Biochemist: The target is a hydrolase of the HAD superfamily, subfamily IIIA, from Thermotoga, and the chain shown may be only one domain of it. The binder is an 81-residue minibinder.
Target sequence: MKVERVERVEDIDFEGLLKEGYTCFFFDFDNTLVPWKESKLEESKRRLLIELAKKARVVVVSNGKPRKVDLPVMFIWRAGKPFSLKLWRFLKKEKIDPKRCVMIGDQIFTDVLTGKIFGFRVIKVEPISAKEFFGTKILRFFEKILEGKVR
Starting binder sequence: QFFSSAEEAREFFEEFFSMFGGGSLSSALEYIERIFAEELEEYKDDPSIAREFRIYLRAAREQLRAVREEERRERERERRR

Folding the sequences together gives this model.
């Protein structure tokens, strides 16, 4: 499925997505909602997510360590994207249908791949700040698979 | 690092990929290989992104080949007993 691209979270047609039957929205945090390593959202983004959370499930999914964020939604910290066991367990526990989920994030190798792997609709945004980097960490996933199998 | 241990990785594999109808390690790797191949095609005109997906795709294929061979040998051992 082709990945939709918009510049900012504010450019996403959430009302249209709700009408299409999407019920769960996963947001990356760094460079998607806040500049990298910051914790305060611009008021426009904060209010947008609060209003969306009245109509759907809104969850922030971050590979970063926990921070205090003035945003009254659920956070999954240290998620381990793209192969997130925490996200999988959350979906199973909450009985969430992946086909009704949207993943919104700025990074191809974590956010876009998470959505692709889990079967979510993916909307890629431009990073808010200039720096966002992941190396070839996916190779370590394959190493762990083989370790577990051989044992 | 995605997983802290081999046991955590195996748990993810068994729980998550069971939804794709097989639960075998080879079928899970086939699913991942397909995704990487699709992403490589999507980003083939971006050299830095395409290079990363070529690396991931090659790694997935190497692992799939190894896992399929192990599964084949296990079936042969079972038949000989």
């Amino acid at each position: 499925m082709k990945v939709e691209r918009v510049e900012r979270v504010e450019d996403i047609d959430f009302e249209g997505l709700l009408k299409e039957g999407y019920t769960c929205f996963f947001f990356d945090f760094d460079n998607t909602l806040v500049p990298w390593k910051e914790s305060k959202l611009e008021e426009s983004k904060r209010r947008l997510l609060i209003e969306l959370a009245k109509k759907a499930r809104v969850v922030v999914v971050s590979n970063g360590k926990p921070r205090k964020v003035d945003l009254p939604v659920m956070f999954i910290w240290r998620a381990g994207k793209p192969f997130s066991l925490k996200l999988w367990r959350f979906l199973k526990k909450e009985k969430i249908d992946p086909k009704r989920c949207v993943m919104i994030g700025d990074q191809i190798f974590t956010d876009v791949l998470t959505g692709k792997i889990f079967g979510f609709r993916v909307i890629k945004v431009e990073p808010i700040s200039a720096k966002e980097f992941f190396g070839t960490k996916i190779l370590r996933f394959f190493e762990k698979i083989l370790e577990g199998k051989v044992r | 690092q995605f997983f802290s241990s081999a046991e955590e990785a195996r748990e993810f594999f068994e729980e998550f990929f069971s939804m794709f109808g097989g639960g075998s390690l080879s079928s899970a790797l086939e699913y991942i290989e397909r995704i990487f191949a699709e992403e490589l095609e999507e980003y083939k005109d971006d050299p830095s992104i395409a290079r990363e997906f070529r690396i991931y795709l090659r790694a997935a294929r190497e692992q799939l080949r190894a896992v399929r061979e192990e599964e084949r040998r296990e079936r042969e051992r079972e038949r000989r007993r």
Where on the target does the binder sit?

Structural biologist: On a largely nonpolar surface edged with positive charge. It includes the target's Phe83, Leu85 and Trp88, then Ile108, Phe109, Leu113 and Ile117, then Ile138, Phe141, Phe142 and Ile145, with Arg5, Arg89, Lys92 and Lys116 among them. The binder covers it with an N-terminal loop and three helices. None of these binders has been made or tested; the structures and the binding outcomes are all computed.

Biochemist: Do Phe2 to Tyr, in the loop, and Phe12 to Leu, in helix 1, together strengthen the binding of the binder to the target?

Structural biologist: No, predicted binding gets weaker, so the parent sequence stays. Phe2 lies against the target's Gly80 to Phe83, Lys137, Ile138 and Phe141, and Phe12 against Leu85. The model doesn't settle where the new side chains go. Leu lacks the aromatic ring of Phe, which may matter, but the two changes aren't separated.

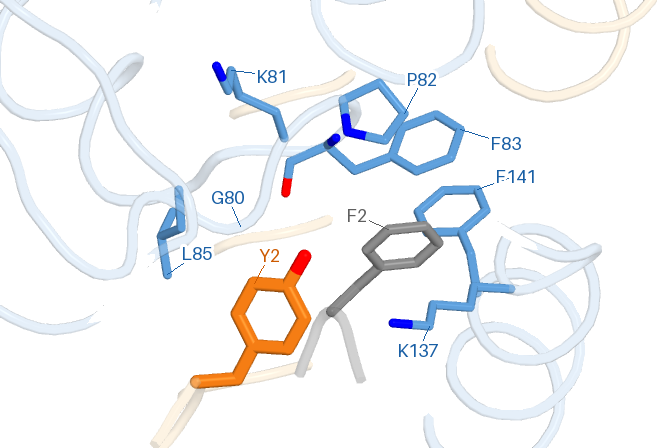
Phe2 to Tyr, with the old side chain gray, the new one orange and the target's residues blue, including Phe83, Lys137 and Phe141; the variant is laid onto the earlier design's pose. These views use one predicted model apiece and draw its polar contacts as dashes; only those that persist from model to model count as bonds in the text.

Biochemist: Any binding benefit from Phe16 to Gln in helix 1 with Ile35 to Val in helix 2?

Structural biologist: None. It's a large predicted liability, and the parent sequence is kept. Phe16 touches the target's Trp88, Ile117 and Phe118; Ile35 touches Lys116 and Ile117. The new contacts are unresolved. Val offers less nonpolar surface than Ile, which may contribute, though either change could be responsible.

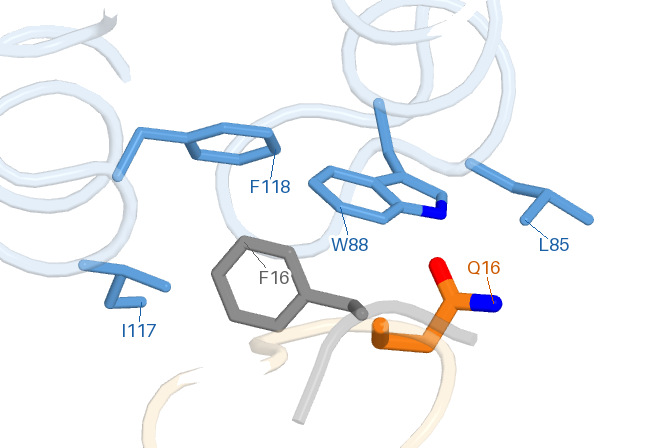
Phe16 to Gln near the target's Leu85, Trp88, Ile117 and Phe118, with the variant laid onto the earlier design's pose.

Biochemist: I'm curious whether Phe53 to Leu and Gln63 to Val, both in helix 3, leave the target bound more firmly than the parent sequence does.

Structural biologist: Less firmly, by prediction, so neither is carried forward. Phe53 sits on the target's Ile108, Phe109 and Leu113, while Gln63 rests on Phe142 and Leu146. Losing an aromatic ring beside Phe109 may hurt, but the new positions are uncertain and the pair is tested only together.

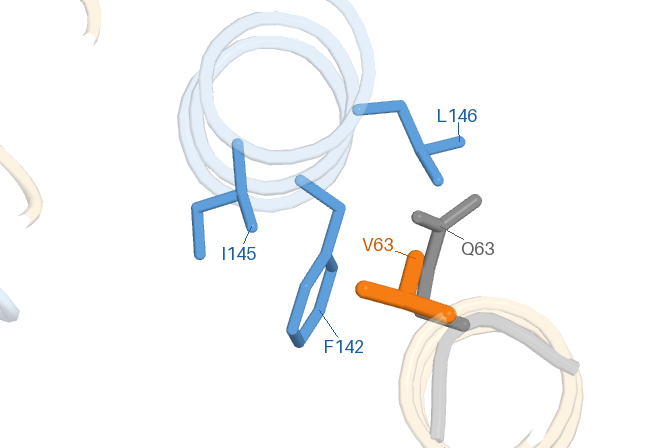
Gln63 to Val near the target's Phe142, Ile145 and Leu146.

Biochemist: Is the candidate with Phe2 to Leu and Glu11 to Leu a weaker or stronger partner for the target?

Structural biologist: Apparently neither; the prediction is about level, and the parent sequence stays. Leu2 keeps only Gly80 from Phe2's broad set of contacts, and Leu11 gives up the salt bridge from Glu11 to the target's Arg89. Those losses would suggest a weaker binder, so the contacts don't explain the tie.

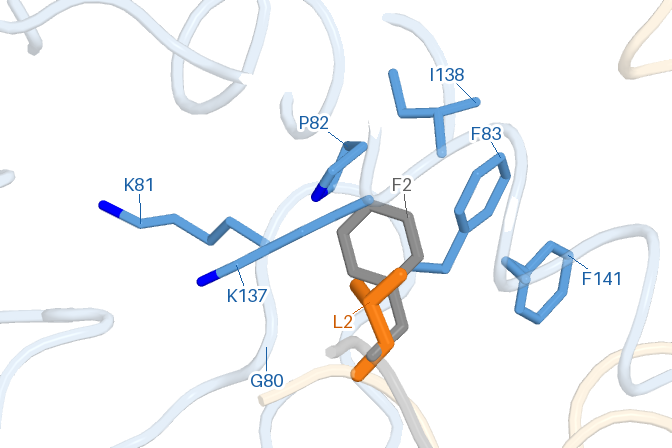
Phe2 to Leu near the target's Gly80, Lys81, Pro82, Phe83, Lys137, Ile138 and Phe141.

Biochemist: How should the candidate with Met19 to Phe in helix 1 and Ser48 to Arg in helix 3 be ranked against the parent sequence?

Structural biologist: Above it, by prediction, and both changes are carried forward. Met19 touches the target's Trp88; Phe19 lies on Pro98 instead. Ser48 has no steady contact, whereas Arg48 reaches Phe134. Two larger side chains finding target surface may explain the gain, without showing which one counts.

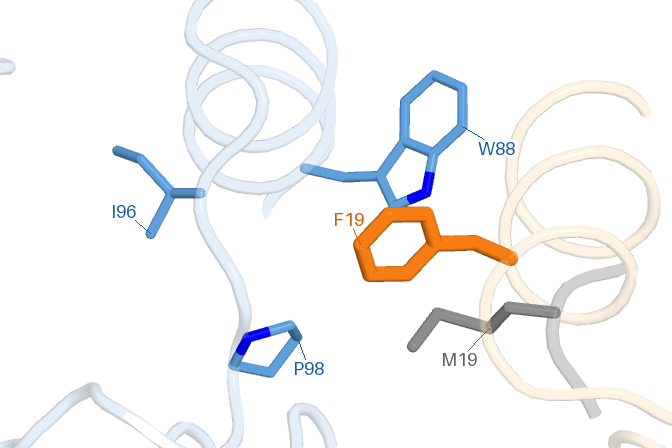
Met19 to Phe near the target's Trp88, Ile96 and Pro98.

Biochemist: What consequence do Phe3 to Pro, Phe13 to Leu, Glu39 to Leu and Tyr56 to Leu have for binding?

Structural biologist: Binding becomes stronger in the prediction, and all four join the parent sequence. Pro3 keeps Phe141 but leaves Phe83 and Leu85, and Leu13 retains only a slight touch on Ile145. Leu39 trades a salt bridge with the target's Lys116 for packing on Leu113 and Lys116. Leu56 loses Tyr56's hydrogen bond to the backbone of Gly135 but stays on Phe109, Ile138 and Leu139. Leu39's nonpolar contact with Leu113 may help; the four can't be ranked.

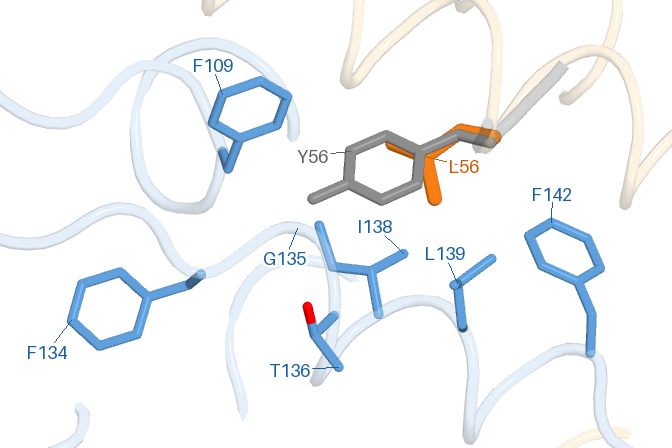
Tyr56 to Leu near the target's Phe109, Gly135, Ile138, Leu139 and Phe142.

Biochemist: Do Arg10 to Tyr in helix 1, with Ala60 to Leu and Gln63 to Ala in helix 3, strengthen binding?

Structural biologist: Yes, predicted binding is stronger, and all three are carried forward. Arg10 rests on the target's Lys149, another positive charge. Tyr10 instead packs on Phe141, Ile145 and Val150 and hydrogen-bonds to the backbone of Ile145. Leu60 stays on Phe142, while Ala63 loses Gln63's hydrogen bonds but touches Phe142, Ile145 and Leu146. Removing the like charge near Lys149 may help, though credit belongs to the set.

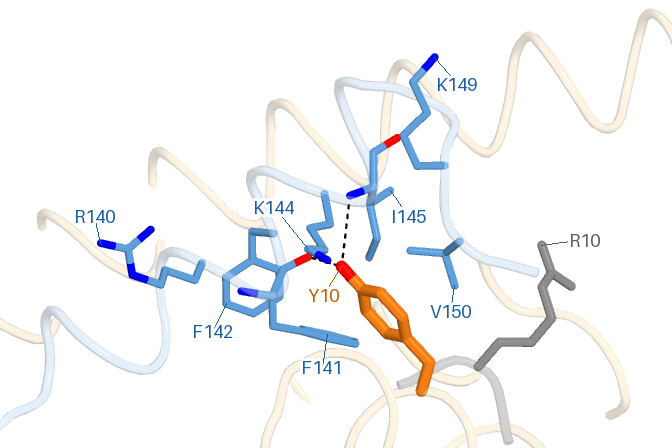
Arg10 to Tyr near the target's Phe141, Ile145, Lys149 and Val150.

Biochemist: Any binding benefit from Ser4 to Glu in the loop, together with Phe16 to Gln and Ile35 to Val?

Structural biologist: None; the prediction is far worse, and the parent sequence stays. Ser4 hydrogen-bonds to the backbone of the target's Gly80, but Glu4 only grazes Lys144. Gln16 keeps Trp88 and loses Ile117, while Val35 still meets Lys116. The whole binder also shifts. Losing the Gly80 contact may contribute, but no single change can be blamed.

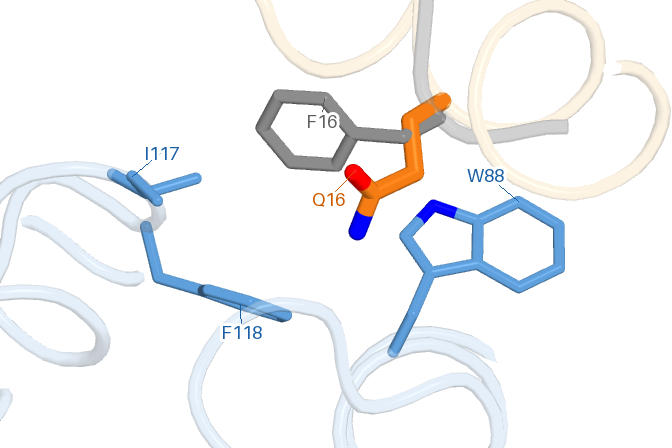
Phe16 to Gln near the target's Trp88, Ile117 and Phe118, in the candidate that also carries Ser4 to Glu.

Biochemist: I'd appreciate your insight on whether Phe12 to Met, Phe16 to Tyr and Leu29 to Tyr, the last in helix 2, leave the target bound more firmly.

Structural biologist: Much less firmly, by prediction, so none is kept. Phe12 now spans the target's Phe83, Ser84, Leu85, Trp88, Ile117 and Phe118; Met12 holds only Leu85. Tyr16 actually gains contacts, and Tyr29 keeps Phe142 and Ile145. The binder shifts as well. Loss of the aromatic ring at position 12 is a plausible cause, not an isolated one.

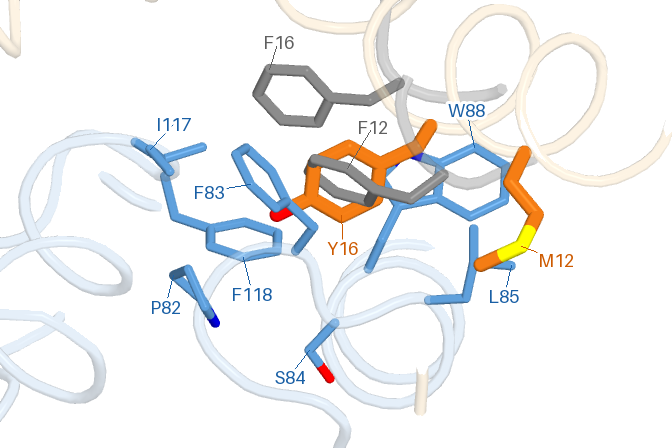
Phe12 to Met and Phe16 to Tyr near the target's Phe83, Leu85, Trp88, Ile117 and Phe118.

Biochemist: Is the candidate with Glu11 to Asp, Phe36 to Leu and Tyr43 to Trp a weaker or stronger partner?

Structural biologist: Neither, it appears; predicted binding is about the same, and the parent sequence stays. Asp11, one carbon shorter, loses the salt bridge with the target's Arg89. In helix 2, Leu36 keeps Leu113 and Phe142, and Trp43 adds Val3, Val112 and Lys124 to Arg5 and Ile108. The larger Trp may offset losses elsewhere, but that is only an inference.

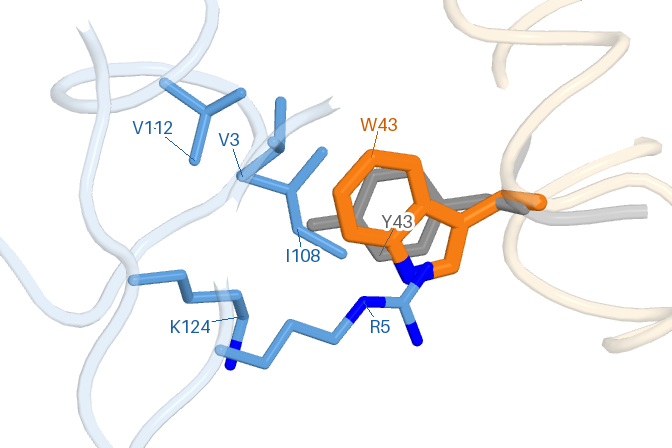
Tyr43 to Trp near the target's Val3, Arg5, Ile108, Val112 and Lys124.

Biochemist: How does the candidate with Gln1 to Met and Phe16 to Gln rank against the parent sequence?

Structural biologist: Far below it, by prediction, so neither change is kept. Gln1 hydrogen-bonds to the target's Asp30 and touches Asn63; Met1 only brushes Arg78 to Gly80. Gln16 swaps Ile117 for Phe118 and keeps Trp88. Met can't replace Gln's polar side-chain contacts, which may matter, but the binder also shifts and the changes come as a pair.

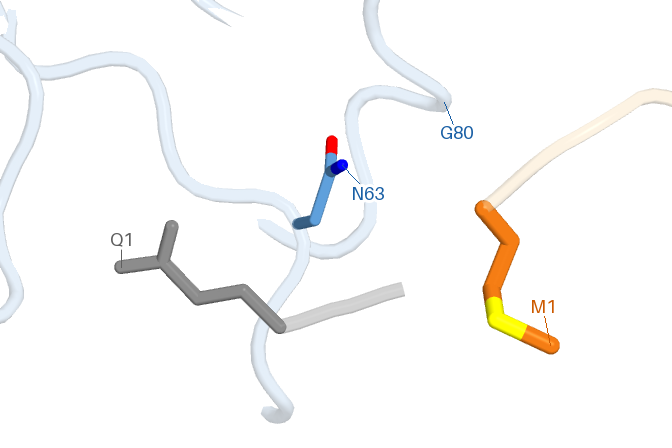
Gln1 to Met near the target's Asn63 and Gly80, with the old binder laid onto the new pose.

Biochemist: What consequence do Phe16 to Gln and Tyr31 to His, in helix 2, have for binding?

Structural biologist: Binding becomes stronger in the prediction, and both enter the parent sequence. Gln16 holds Trp88 but not Ile117. His31 keeps the hydrogen bond to the backbone of Ile117 and loses Tyr31's packing there. Elsewhere, Gln1 pairs backbone to backbone with the target's Arg78, and Phe2 regains Gly80 and Phe83. These mixed contacts don't clearly account for the gain.

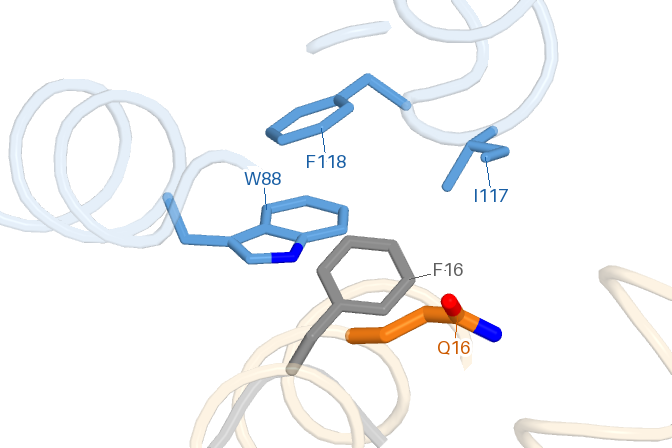
Phe16 to Gln near the target's Trp88, Ile117 and Phe118, in the candidate that also carries Tyr31 to His.

Biochemist: Do Gln16 back to Phe and Ala59 to Ile, in helix 3, strengthen binding?

Structural biologist: No, predicted binding is far weaker, and the parent sequence stays. Phe16 recovers Ile117 and Phe118 alongside Trp88, yet Phe12 loses Trp88 and Ile117. Ile59 moves from the target's Phe142 to Leu139. The bulkier Ile may fit poorly where Ala sits, but the reversal at 16 could equally be involved.

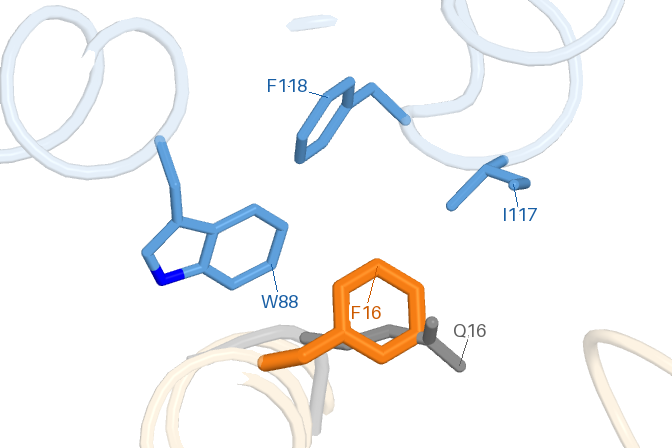
Gln16 to Phe near the target's Trp88, Ile117 and Phe118.

Biochemist: Any binding benefit from Gln1 to Met, Phe20 to Arg in helix 1 and Ile35 to Val?

Structural biologist: None. It's a predicted liability, and nothing is carried forward. Met1 loses the backbone pairing with Arg78. Phe20 packs on the target's Trp88 and Phe118, while Arg20 has no steady contact. Val35 still touches Lys116 and Ile117. A charged side chain is a doubtful substitute for an aromatic one here, though the three changes aren't separated.

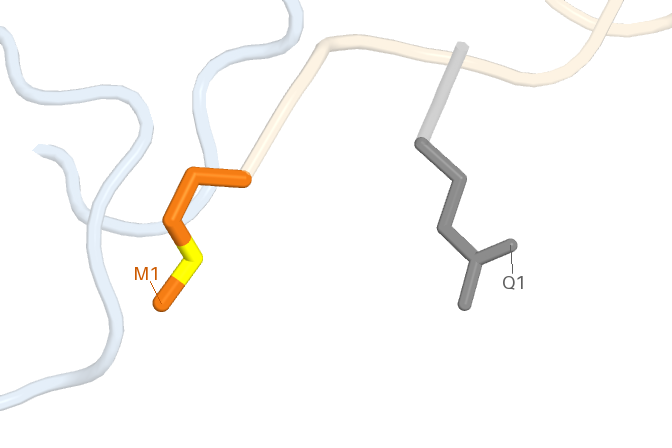
Gln1 to Met, with the old binder laid onto the new pose and no target residue close enough to be drawn.

Biochemist: I'm curious whether Ser5 to Gln, in the loop, and Ala59 to Ile leave the target bound more firmly.

Structural biologist: Far less firmly, by prediction, so the parent sequence stays. Position 5 makes only a glancing contact either way, with Lys144 before and Lys137 after. Ile59 keeps Phe142 and adds Leu139, but Phe2 loses Gly80 and Phe83. Extra bulk at 59 may disturb the fit, even with its own contacts intact.

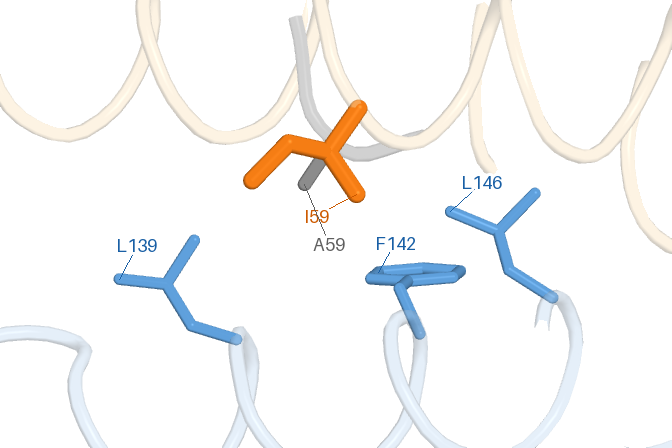
Ala59 to Ile near the target's Leu139, Phe142 and Leu146.

Biochemist: Is the candidate with Glu52 to Gln and Arg73 to Tyr, both in helix 3, weaker or stronger?

Structural biologist: Apparently neither; predicted binding is about level, and the parent sequence stays. Gln52 remains on the target's Phe109, and position 73 has no steady contact before or after. Little changes directly at either site, which fits the tie.

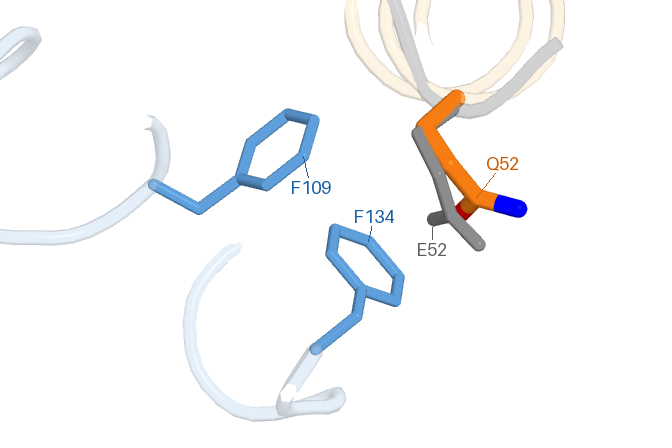
Glu52 to Gln near the target's Phe109 and Phe134.

Biochemist: Which sequence is best overall?

Structural biologist: The parent sequence that took in Gln16 and His31, with the earlier accepted changes. It is predicted to bind far better than the starting design.
Final binder sequence: QFPSSAEEAYEFLEEQFSFFGGGSLSSALEHIERIFAELLEEYKDDPRIAREFRILLRALREALRAVREEERRERERERRR

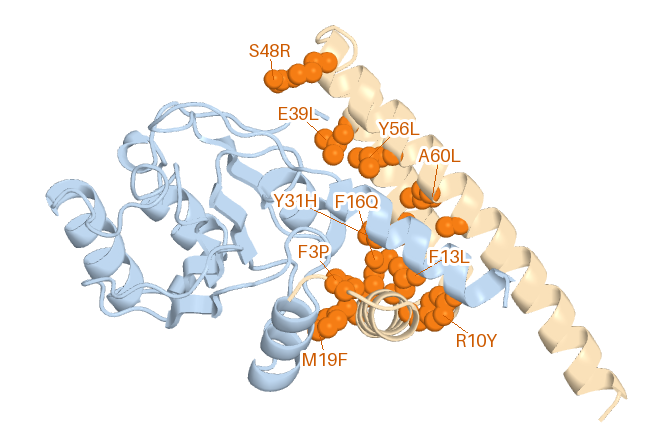
The whole final complex, with the target pale blue, the binder pale orange and the side chains that differ from the start shown as orange spheres.

Biochemist: So what does this target want from a binder?

Structural biologist: The predictions favor a broad nonpolar face with a few well-placed polar contacts. In helix 1, Phe12 is central, spanning Phe83 to Trp88 and Ile117 to Phe141; both candidates that replace it, with Leu or Met, fall behind, though each carries other changes. Phe19 and Phe20 suit the surface around Trp88, and Tyr10 suits the stretch from Ile145 to Lys149.

In helix 2, Ile35, Phe36 and Leu39 cover Leu113, Lys116 and Ile117. Val at 35 appears only in losing company, while Leu at 36 appears in a tie. In helix 3, Phe53, Leu56 and Leu60 meet Phe109, Ile138 and Phe142, and position 59 seems to want a small side chain, since Ile there accompanies two large losses.

For polar contacts, keep Gln1 rather than Met, His31 against the backbone of Ile117, and acids facing the target's positive charges: Glu15 to Lys92 and Glu42 to Arg5. Glu11 pairs with Arg89, but losing that bridge twice coincides with a tie, so it looks less critical.

Avoid adding positive charge at 20 or bulk at 59. Treat position 16 with caution: Gln sits in losing candidates and in the best one, so its value seems to depend on its neighbors.